Substitutions in a minibinder against Gp37

The target is the Gp37 protein from Roseobacteraceae.

Target sequence: MPTKLKPTHLEKIEAGIVATLKEHLGSDCLIDLFPDRPGEFDMGKATKAVLVQYTGSTYAAPDGTRSGWQQRSPNFAIHLQLRTLGHTMRGTREVEQIRFALQAVRIEGAELRLVRDGIAEQDNDYWRYVIEVACTIPAVPRPQNAPAPLMTNFQIEGA

Starting binder sequence: SKYYVVAVANEEQLKKGEYLYKIKVSEDELEAVLSSLKDDLPEDYIVYVYDENGRLVDAFESDEQ

A model of the two together, with the target as the first chain:
Amino acid sequence: MPTKLKPTHLEKIEAGIVATLKEHLGSDCLIDLFPDRPGEFDMGKATKAVLVQYTGSTYAAPDGTRSGWQQRSPNFAIHLQLRTLGHTMRGTREVEQIRFALQAVRIEGAELRLVRDGIAEQDNDYWRYVIEVACTIPAVPRPQNAPAPLMTNFQIEGA
Amino acid sequence: SKYYVVAVANEEQLKKGEYLYKIKVSEDELEAVLSSLKDDLPEDYIVYVYDENGRLVDAFESDEQ
Repeated sequence: MPTKLKPTHLEKIEAGIVATLKEHLGSDCLIDLFPDRPGEFDMGKATKAVLVQYTGSTYAAPDGTRSGWQQRSPNFAIHLQLRTLGHTMRGTREVEQIRFALQAVRIEGAELRLVRDGIAEQDNDYWRYVIEVACTIPAVPRPQNAPAPLMTNFQIEGA
Repeated sequence: SKYYVVAVANEEQLKKGEYLYKIKVSEDELEAVLSSLKDDLPEDYIVYVYDENGRLVDAFESDEQ
């Protein structure tokens, strides 16, 4: 069976966030999707990790003028993990680097916006922050058992 | 500026002035709408994009990319 599936728009945005972070953050930063098994995640030698996680969407009510389409705001949590190195690693600086990389950036036609950021946890070994970003895209319904009724008097120039 | 985004099952529907979807889209939302249509519509649809004067400015099939 073919093993490759065409990525959805949401998946392309997710991957685009990772790619954008890789473009703007230094090679000393481990940048990837949030791990399937977070308890087994290991930064190895990296002092910084930035992990991207789709956390869900909100949906507006269907728009009757747009064939039942809904506006959708997917939300992504950007997990920043910093290895504690005394006072030489500044969390505020690293949070701002992520903001500079992502704020108002257009990925796959969707403009990213910041939602919030905050410290998630801190222990002897790590500081953890979460930066939440979102965008707005359509949620386009799949055709049901048959196409929607057609209009017979529609005309478009150059068609 | 505004655009019209029209989805049809085939070119014959378009010739008859028929469509599956016809959506008026603002310039600032157009790119996201087209990206979603390219990625998320099932195969076998054709999308046409017209400017507010009715001039065709883009066309693609849902399974072309």

Every structure and binding effect described here is computed rather than measured.

The first variant puts phenylalanine in place of Tyr50, a residue on the binder's third strand with no lasting target contact. Predicted binding comes out about equal to that of the starting design, which remains the incumbent, the best design so far. Phe50 is likewise disengaged, so the hydroxyl appears dispensable.

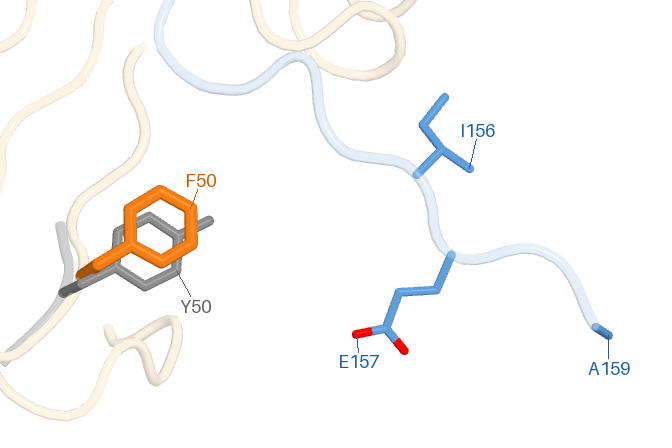
Phenylalanine in place of Tyr50, with the old side chain gray, the new one orange, and target Ile156, Glu157 and Ala159 blue. The close-ups each come from a single predicted structure, whose polar contacts are dashed; the text counts only contacts that most of the models share.

Leucine in place of Asp40 alters the binder's second helix, where the aspartate hydrogen-bonds to the backbone of target His9 and, through its own backbone, to target Arg142. The target is predicted to find this variant a far looser partner. No reliable bound arrangement emerges. Leucine's side chain cannot accept a hydrogen bond, so a polar anchor has probably been lost.

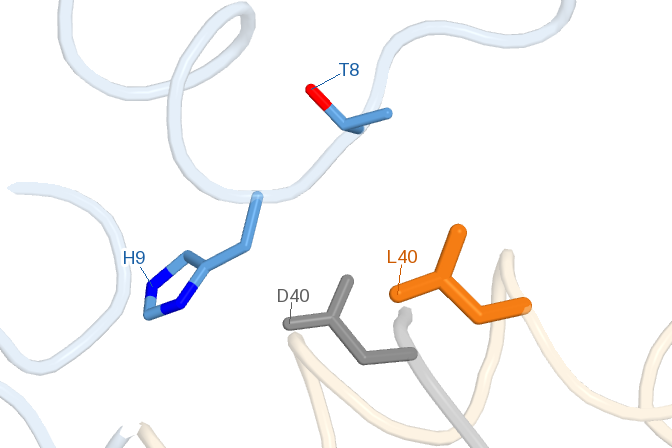
Leucine in place of Asp40, with target Thr8 and His9.

Isoleucine in place of Tyr45 replaces a loop residue that rests against target Pro143. The binder is expected to bind about as tightly as the incumbent, which is retained. Ile45 gives up that contact, while the backbone of binder Asp63 gains a hydrogen bond to target Lys6. Either the ring contributes little or the new bond compensates.

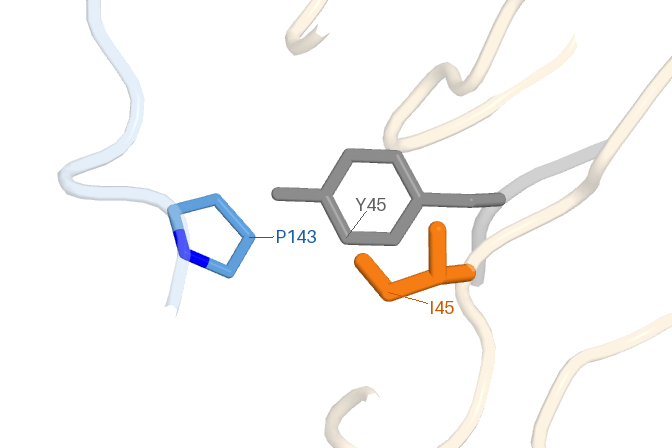
Isoleucine in place of Tyr45, with target Pro143.

Serine in place of Lys16 shortens a first-helix residue that only grazes target Thr152. Once this is done, the modelled grip is about as tight as before, and the incumbent stays. Ser16 has no persistent contact, consistent with a peripheral position.

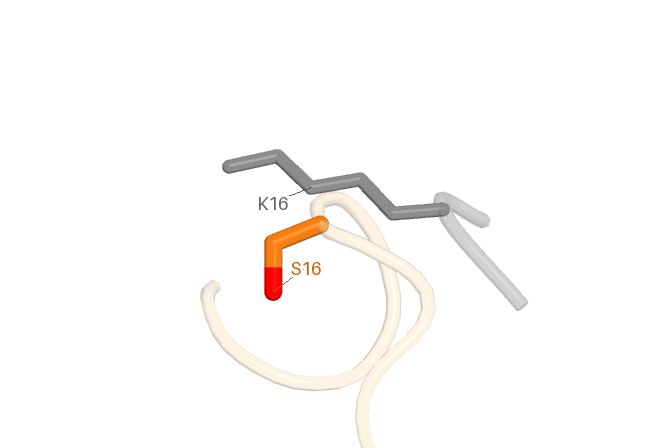
Serine in place of Lys16, with the old binder superimposed on the new pose.

Glutamate in place of Asp39 lengthens an acid on the second helix. The aspartate lies against target Thr8, His9 and Lys12, forming a salt bridge with the lysine but sitting near the like-charged target Glu108. Under this variant, interaction is predicted to be disfavoured. Glu39 pairs with both Lys6 and Lys12 of the target, yet leaves Thr8 and stays near Glu108, while binder Ser36 loses a hydrogen bond to target His9. The added length may cost more in fit than the extra salt bridge returns.

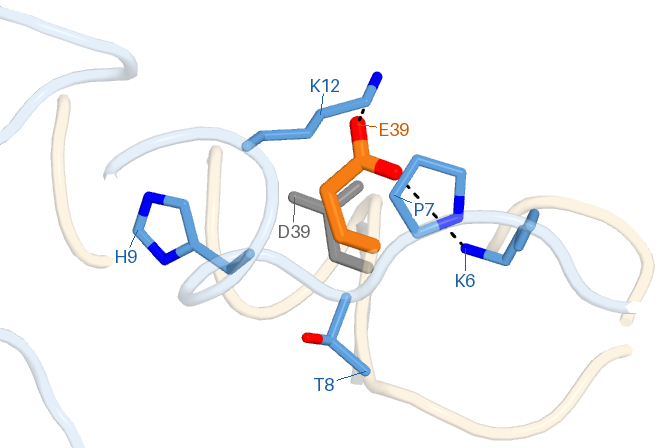
Glutamate in place of Asp39, with target Lys6, Thr8, His9 and Lys12.

Aspartate in place of Glu31 shortens a second-helix residue that forms a salt bridge with target Arg106 and touches target Gly109. The computed verdict is essentially no change, and the incumbent stands. Asp31 keeps the glycine contact but loses the bridge, which suggests that this ion pair is worth little.

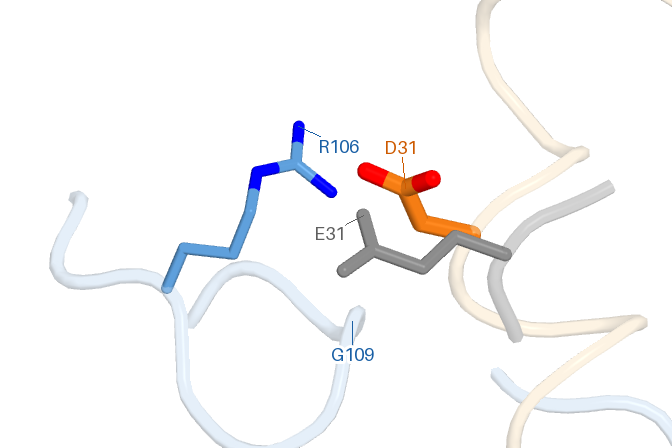
Aspartate in place of Glu31, with target Arg106 and Gly109.

The next variant combines isoleucine in place of Val5, a first-strand residue without stable target contact, and glutamate in place of Asp63, a loop residue that brushes target Lys6. Predicted binding comes out level with the incumbent, and neither substitution is kept. Both positions remain as detached as before. Elsewhere, binder Val33 gains contact with target Pro138 while binder Ala32 and Ser62 lose backbone hydrogen bonds to the target, changes that may offset one another.

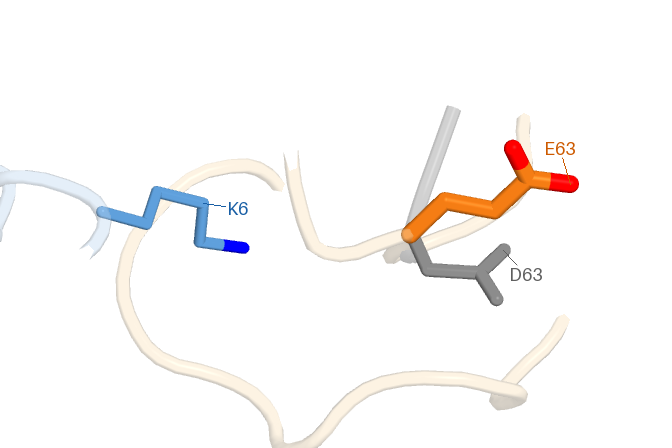
Glutamate in place of Asp63, with target Lys6.

Leucine in place of Tyr48 changes a third-strand residue that has no regular contact with the target. The target is predicted to find this binder a tighter partner, and it becomes the incumbent. Leu48 makes no such contact either, but the binder repositions: its Val33 meets target Pro138, and its Ser62 loses a backbone hydrogen bond to target Lys6. The contacts do not explain the gain, which may arise from packing within the binder.

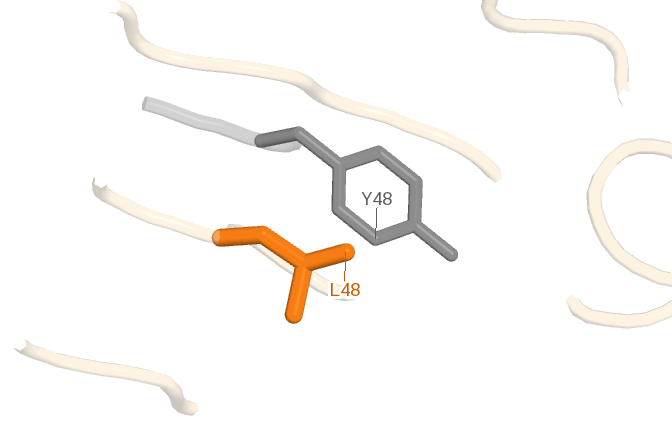
Leucine in place of Tyr48 on the binder.

Serine in place of Tyr21 is paired with isoleucine in place of Leu41. Tyr21, on the second strand, lies against target Ser67, Trp69 and Val140 and hydrogen-bonds to the backbone of target Pro141; Leu41, in a loop, only skims the target. Following these substitutions, the binder is expected to bind far less tightly. Ser21 touches and hydrogen-bonds to Trp69 alone, Ile41 remains marginal, and in the shifted pose binder Ala32 and Ser36 lose hydrogen bonds. Loss of the ring's surface and reach is a plausible cause, although the substitutions are not tested separately.

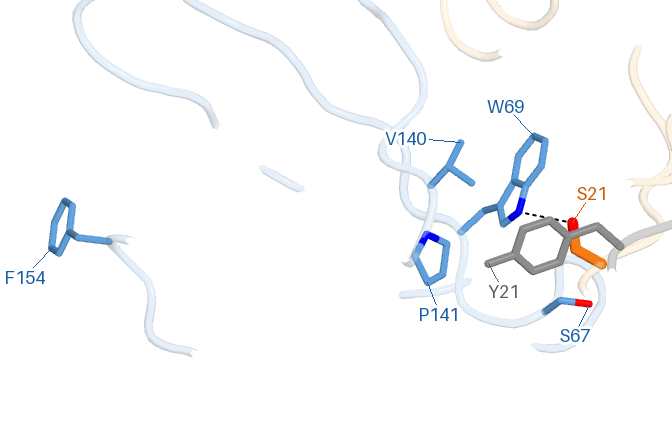
Serine in place of Tyr21, with target Ser67, Trp69, Val140 and Pro141.

Tyrosine in place of Leu20 enlarges a second-strand residue resting on target Pro143. Once it is introduced, the modelled grip is looser than the incumbent's. Tyr20 still meets the proline, as binder Leu41 now does, but binder Tyr21, Ala32 and Ser36 lose hydrogen bonds to target Pro141, Gly109 and His9, respectively. The bulkier ring seems to disturb the fit well beyond its own site.

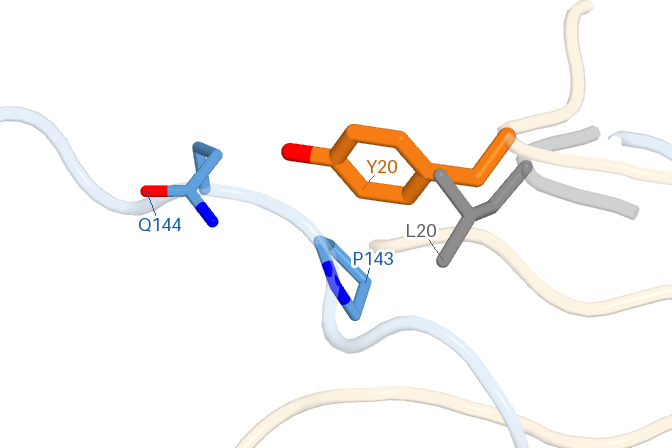
Tyrosine in place of Leu20, with target Pro143 and Gln144.

Valine in place of Ala32 and serine in place of Asp39 come together on the second helix. Ala32 shares a backbone hydrogen bond with target Gly109, while Asp39 contacts target Lys6, Thr8 and His9 and pairs with Lys12, close to Glu108. Under this variant, interaction is predicted to be favoured, and both substitutions join Leu48 in a new incumbent.

Val32 nestles against target Gly109, Ala110, Ile137 and Pro138. Ser39 keeps the packing on target Thr8, His9 and Lys12 and hydrogen-bonds to the lysine. As the pose adjusts, binder Ser36 trades its hydrogen bonds with target His9 for one to the backbone of target Pro138. Added nonpolar contact and relief of repulsion from Glu108 may both help, but their shares cannot be separated.

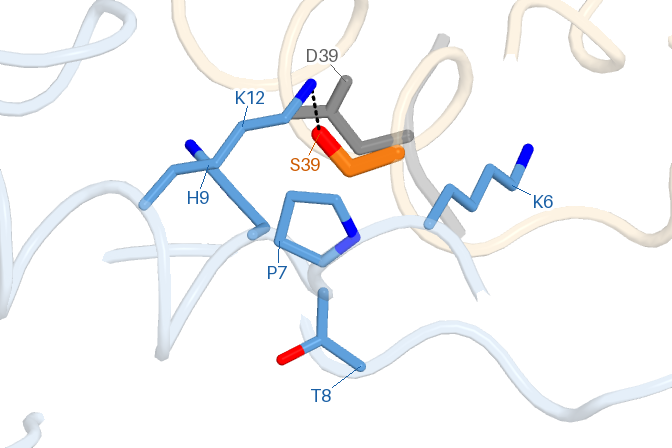
Serine in place of Asp39, with target Lys6, Thr8, His9 and Lys12.

Alanine in place of Val25 trims a second-strand residue in faint contact with target Arg66. The computed verdict is impairment. Ala25 keeps that faint contact, though the binder moves. The contacts offer no explanation; valine's greater preference for strands may help support the fold.

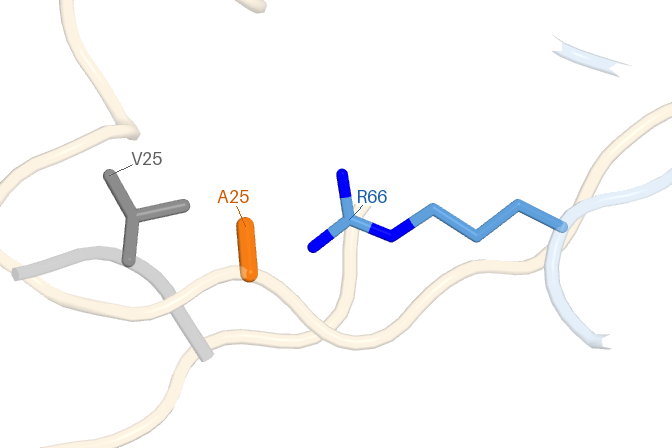
Alanine in place of Val25, with target Arg66.

Leucine in place of Lys24 accompanies glutamate in place of Lys38. The backbone of Lys24, on the second strand, hydrogen-bonds to target Arg66, and Lys38, on the second helix, hardly reaches target Lys6. Predicted binding comes out weaker than for the incumbent. Leu24 retains the backbone bond, Glu38 gains one to Lys6, and binder Tyr50 meets target Phe154. However, the pose changes and binder Tyr21 loses its bond to target Pro141. That loss may matter, but it cannot be assigned to either substitution.

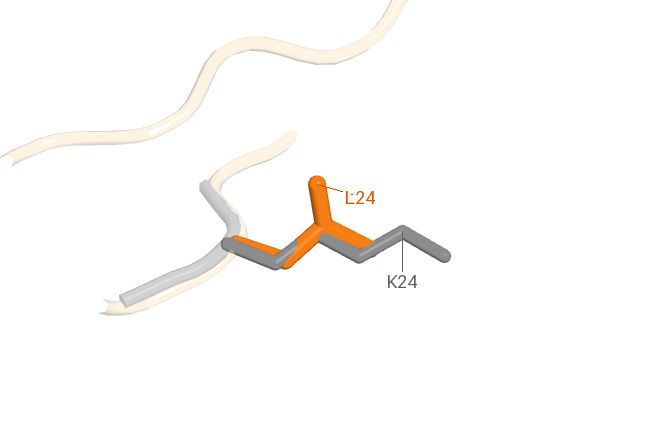
Leucine in place of Lys24, with the old binder superimposed on the new pose.

Phenylalanine in place of Leu37 is combined with alanine in place of Ser39. On the second helix, Leu37 sits against target Trp69 and Val140, and Ser39 against target Thr8, His9 and Lys12. The target is predicted to find this variant a looser partner. Phe37 keeps the same neighbours. Ala39 gains a backbone bond to target Lys6 but loses the Thr8 contact and the Lys12 hydrogen bond, and binder Ser36 loses its bond to target Pro138. Crowding by the ring, the missing hydroxyl, or both could be responsible.

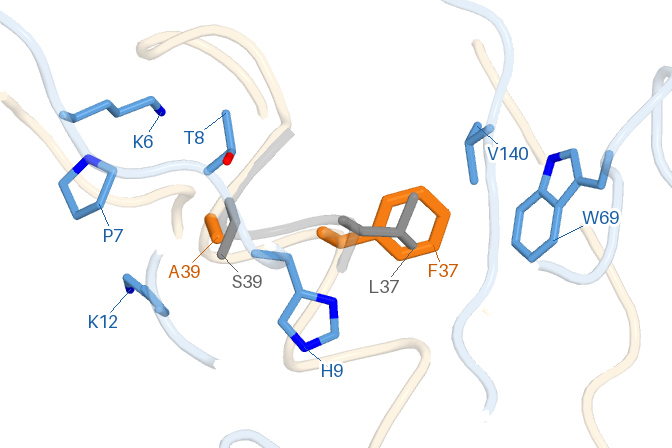
Phenylalanine in place of Leu37 and alanine in place of Ser39, with target His9, Lys12, Trp69 and Val140.

Valine in place of Ile23 comes with aspartate in place of Ser35. Ile23, on the second strand, contacts target Arg66 and Trp69; Ser35, on the second helix, touches target His9 and Glu108 and hydrogen-bonds to the latter's backbone. The binder is then expected to bind less tightly. Val23 keeps its partners, whereas Asp35 bonds to the backbone of target Gly109 instead and brings negative charge beside Glu108. The binder shifts, and its Ser36 loses the bond to target Pro138. Repulsion is a likely contributor, though the smaller valine may also play a part.

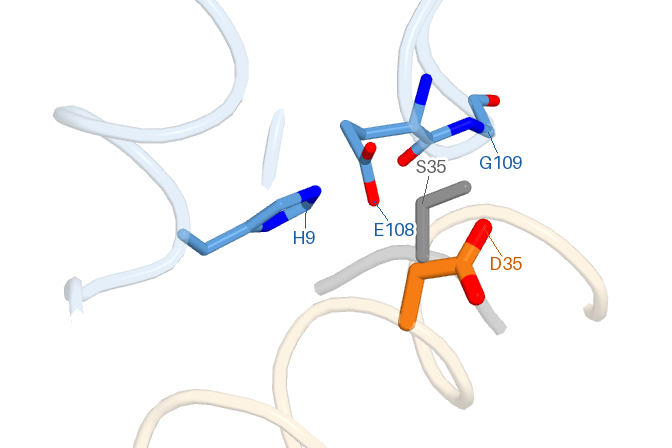
Aspartate in place of Ser35, with target His9, Glu108 and Gly109.

Another variant has tyrosine in place of both Val33, which leans on target Trp69, and Lys38, which grazes target Lys6. With these second-helix substitutions made, the modelled grip is looser than the incumbent's. Tyr33 touches target Trp69 and Pro138 and hydrogen-bonds to target Arg66, while Tyr38 stays peripheral. Despite gains elsewhere, binder Ser36 again loses its bond to Pro138, so added bulk may keep the helix from seating closely. Neither tyrosine can be singled out.

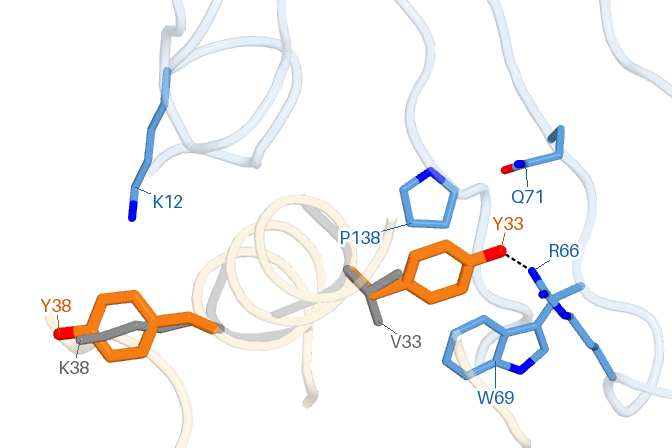
Tyrosine in place of both Val33 and Lys38, with target Lys12, Arg66, Trp69 and Pro138.

Threonine in place of Ser39 adds a methyl group to the residue that touches target Thr8 and His9 and hydrogen-bonds to target Lys12. Under this variant, interaction is predicted to be disfavoured. Thr39 bonds to the His9 backbone instead of the lysine. The binder moves, its Ser35 no longer presses against target Glu108, and its Ser36 loses the bond to target Pro138. A hydroxyl alone appears insufficient, perhaps because branching fits this site poorly.

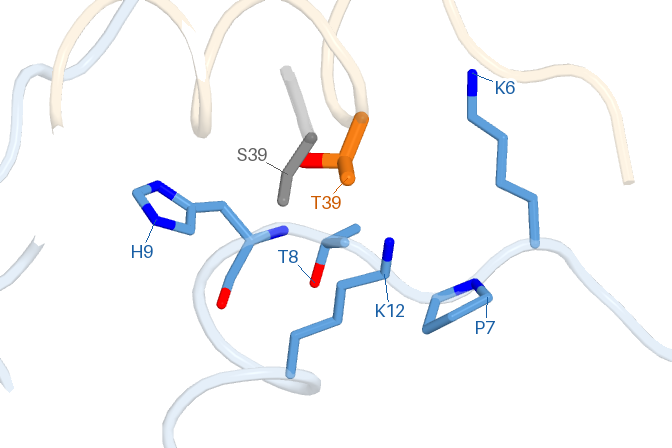
Threonine in place of Ser39, with target Lys6, Thr8, His9 and Lys12.

Asparagine in place of Leu37 sets an amide where the leucine meets target Trp69 and Val140. The computed verdict is severe impairment. Asn37 still touches the tryptophan but loses the valine. A polar group probably sheds water here without finding compensating hydrogen bonds.

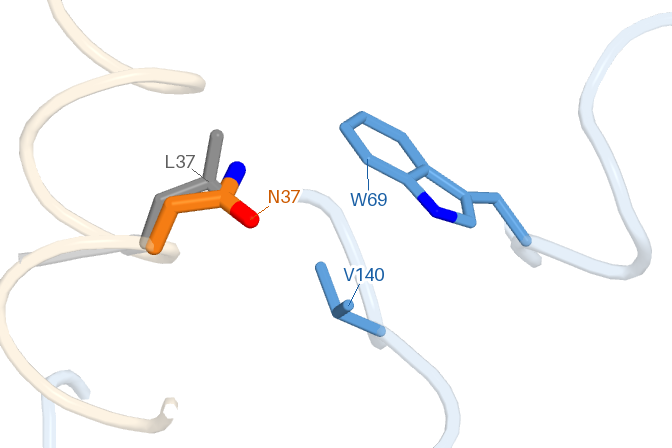
Asparagine in place of Leu37, with target Trp69 and Val140.

The best design overall carries valine in place of Ala32, serine in place of Asp39 and leucine in place of Tyr48. It is predicted to bind far better than the starting design, and its interface is modelled with confidence.

Final binder sequence: SKYYVVAVANEEQLKKGEYLYKIKVSEDELEVVLSSLKSDLPEDYIVLVYDENGRLVDAFESDEQ

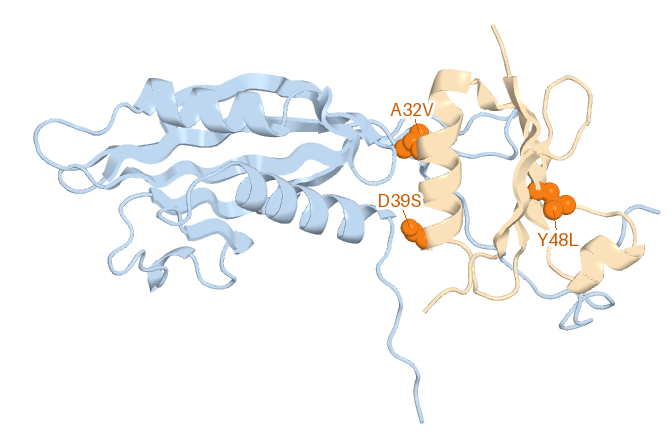
The whole final complex, with the target pale blue, the binder pale orange, and side chains that differ from the start as orange spheres.

The predictions favour a binder whose second helix and second strand cover the target's nonpolar surface around Trp69, Pro138 and Val140. Moderate aliphatic side chains suit binder positions 23, 32, 33 and 37, with the clearest evidence for leucine at 37. Tyrosine at 21 combines packing with a hydrogen bond to the backbone of target Pro141. Leucine is preferred to tyrosine at 20 and 48, and valine to alanine at 25, although positions 25 and 48 have little or no target contact.

Around target His9, Lys12 and Glu108, the predictions favour short polar side chains: aspartate at binder position 40 and serine at 35, 36 and 39. They argue most clearly against a nonpolar replacement at 40, a polar one at 37, and a longer or branched one at 39. Paired substitutions also cast doubt on a small residue at 21, an acid at 35 and aromatic bulk at 33 or 37. Preserving close fit, including the bonds from binder Tyr21 and Ser36 to the target backbone, appears more valuable than adding salt bridges.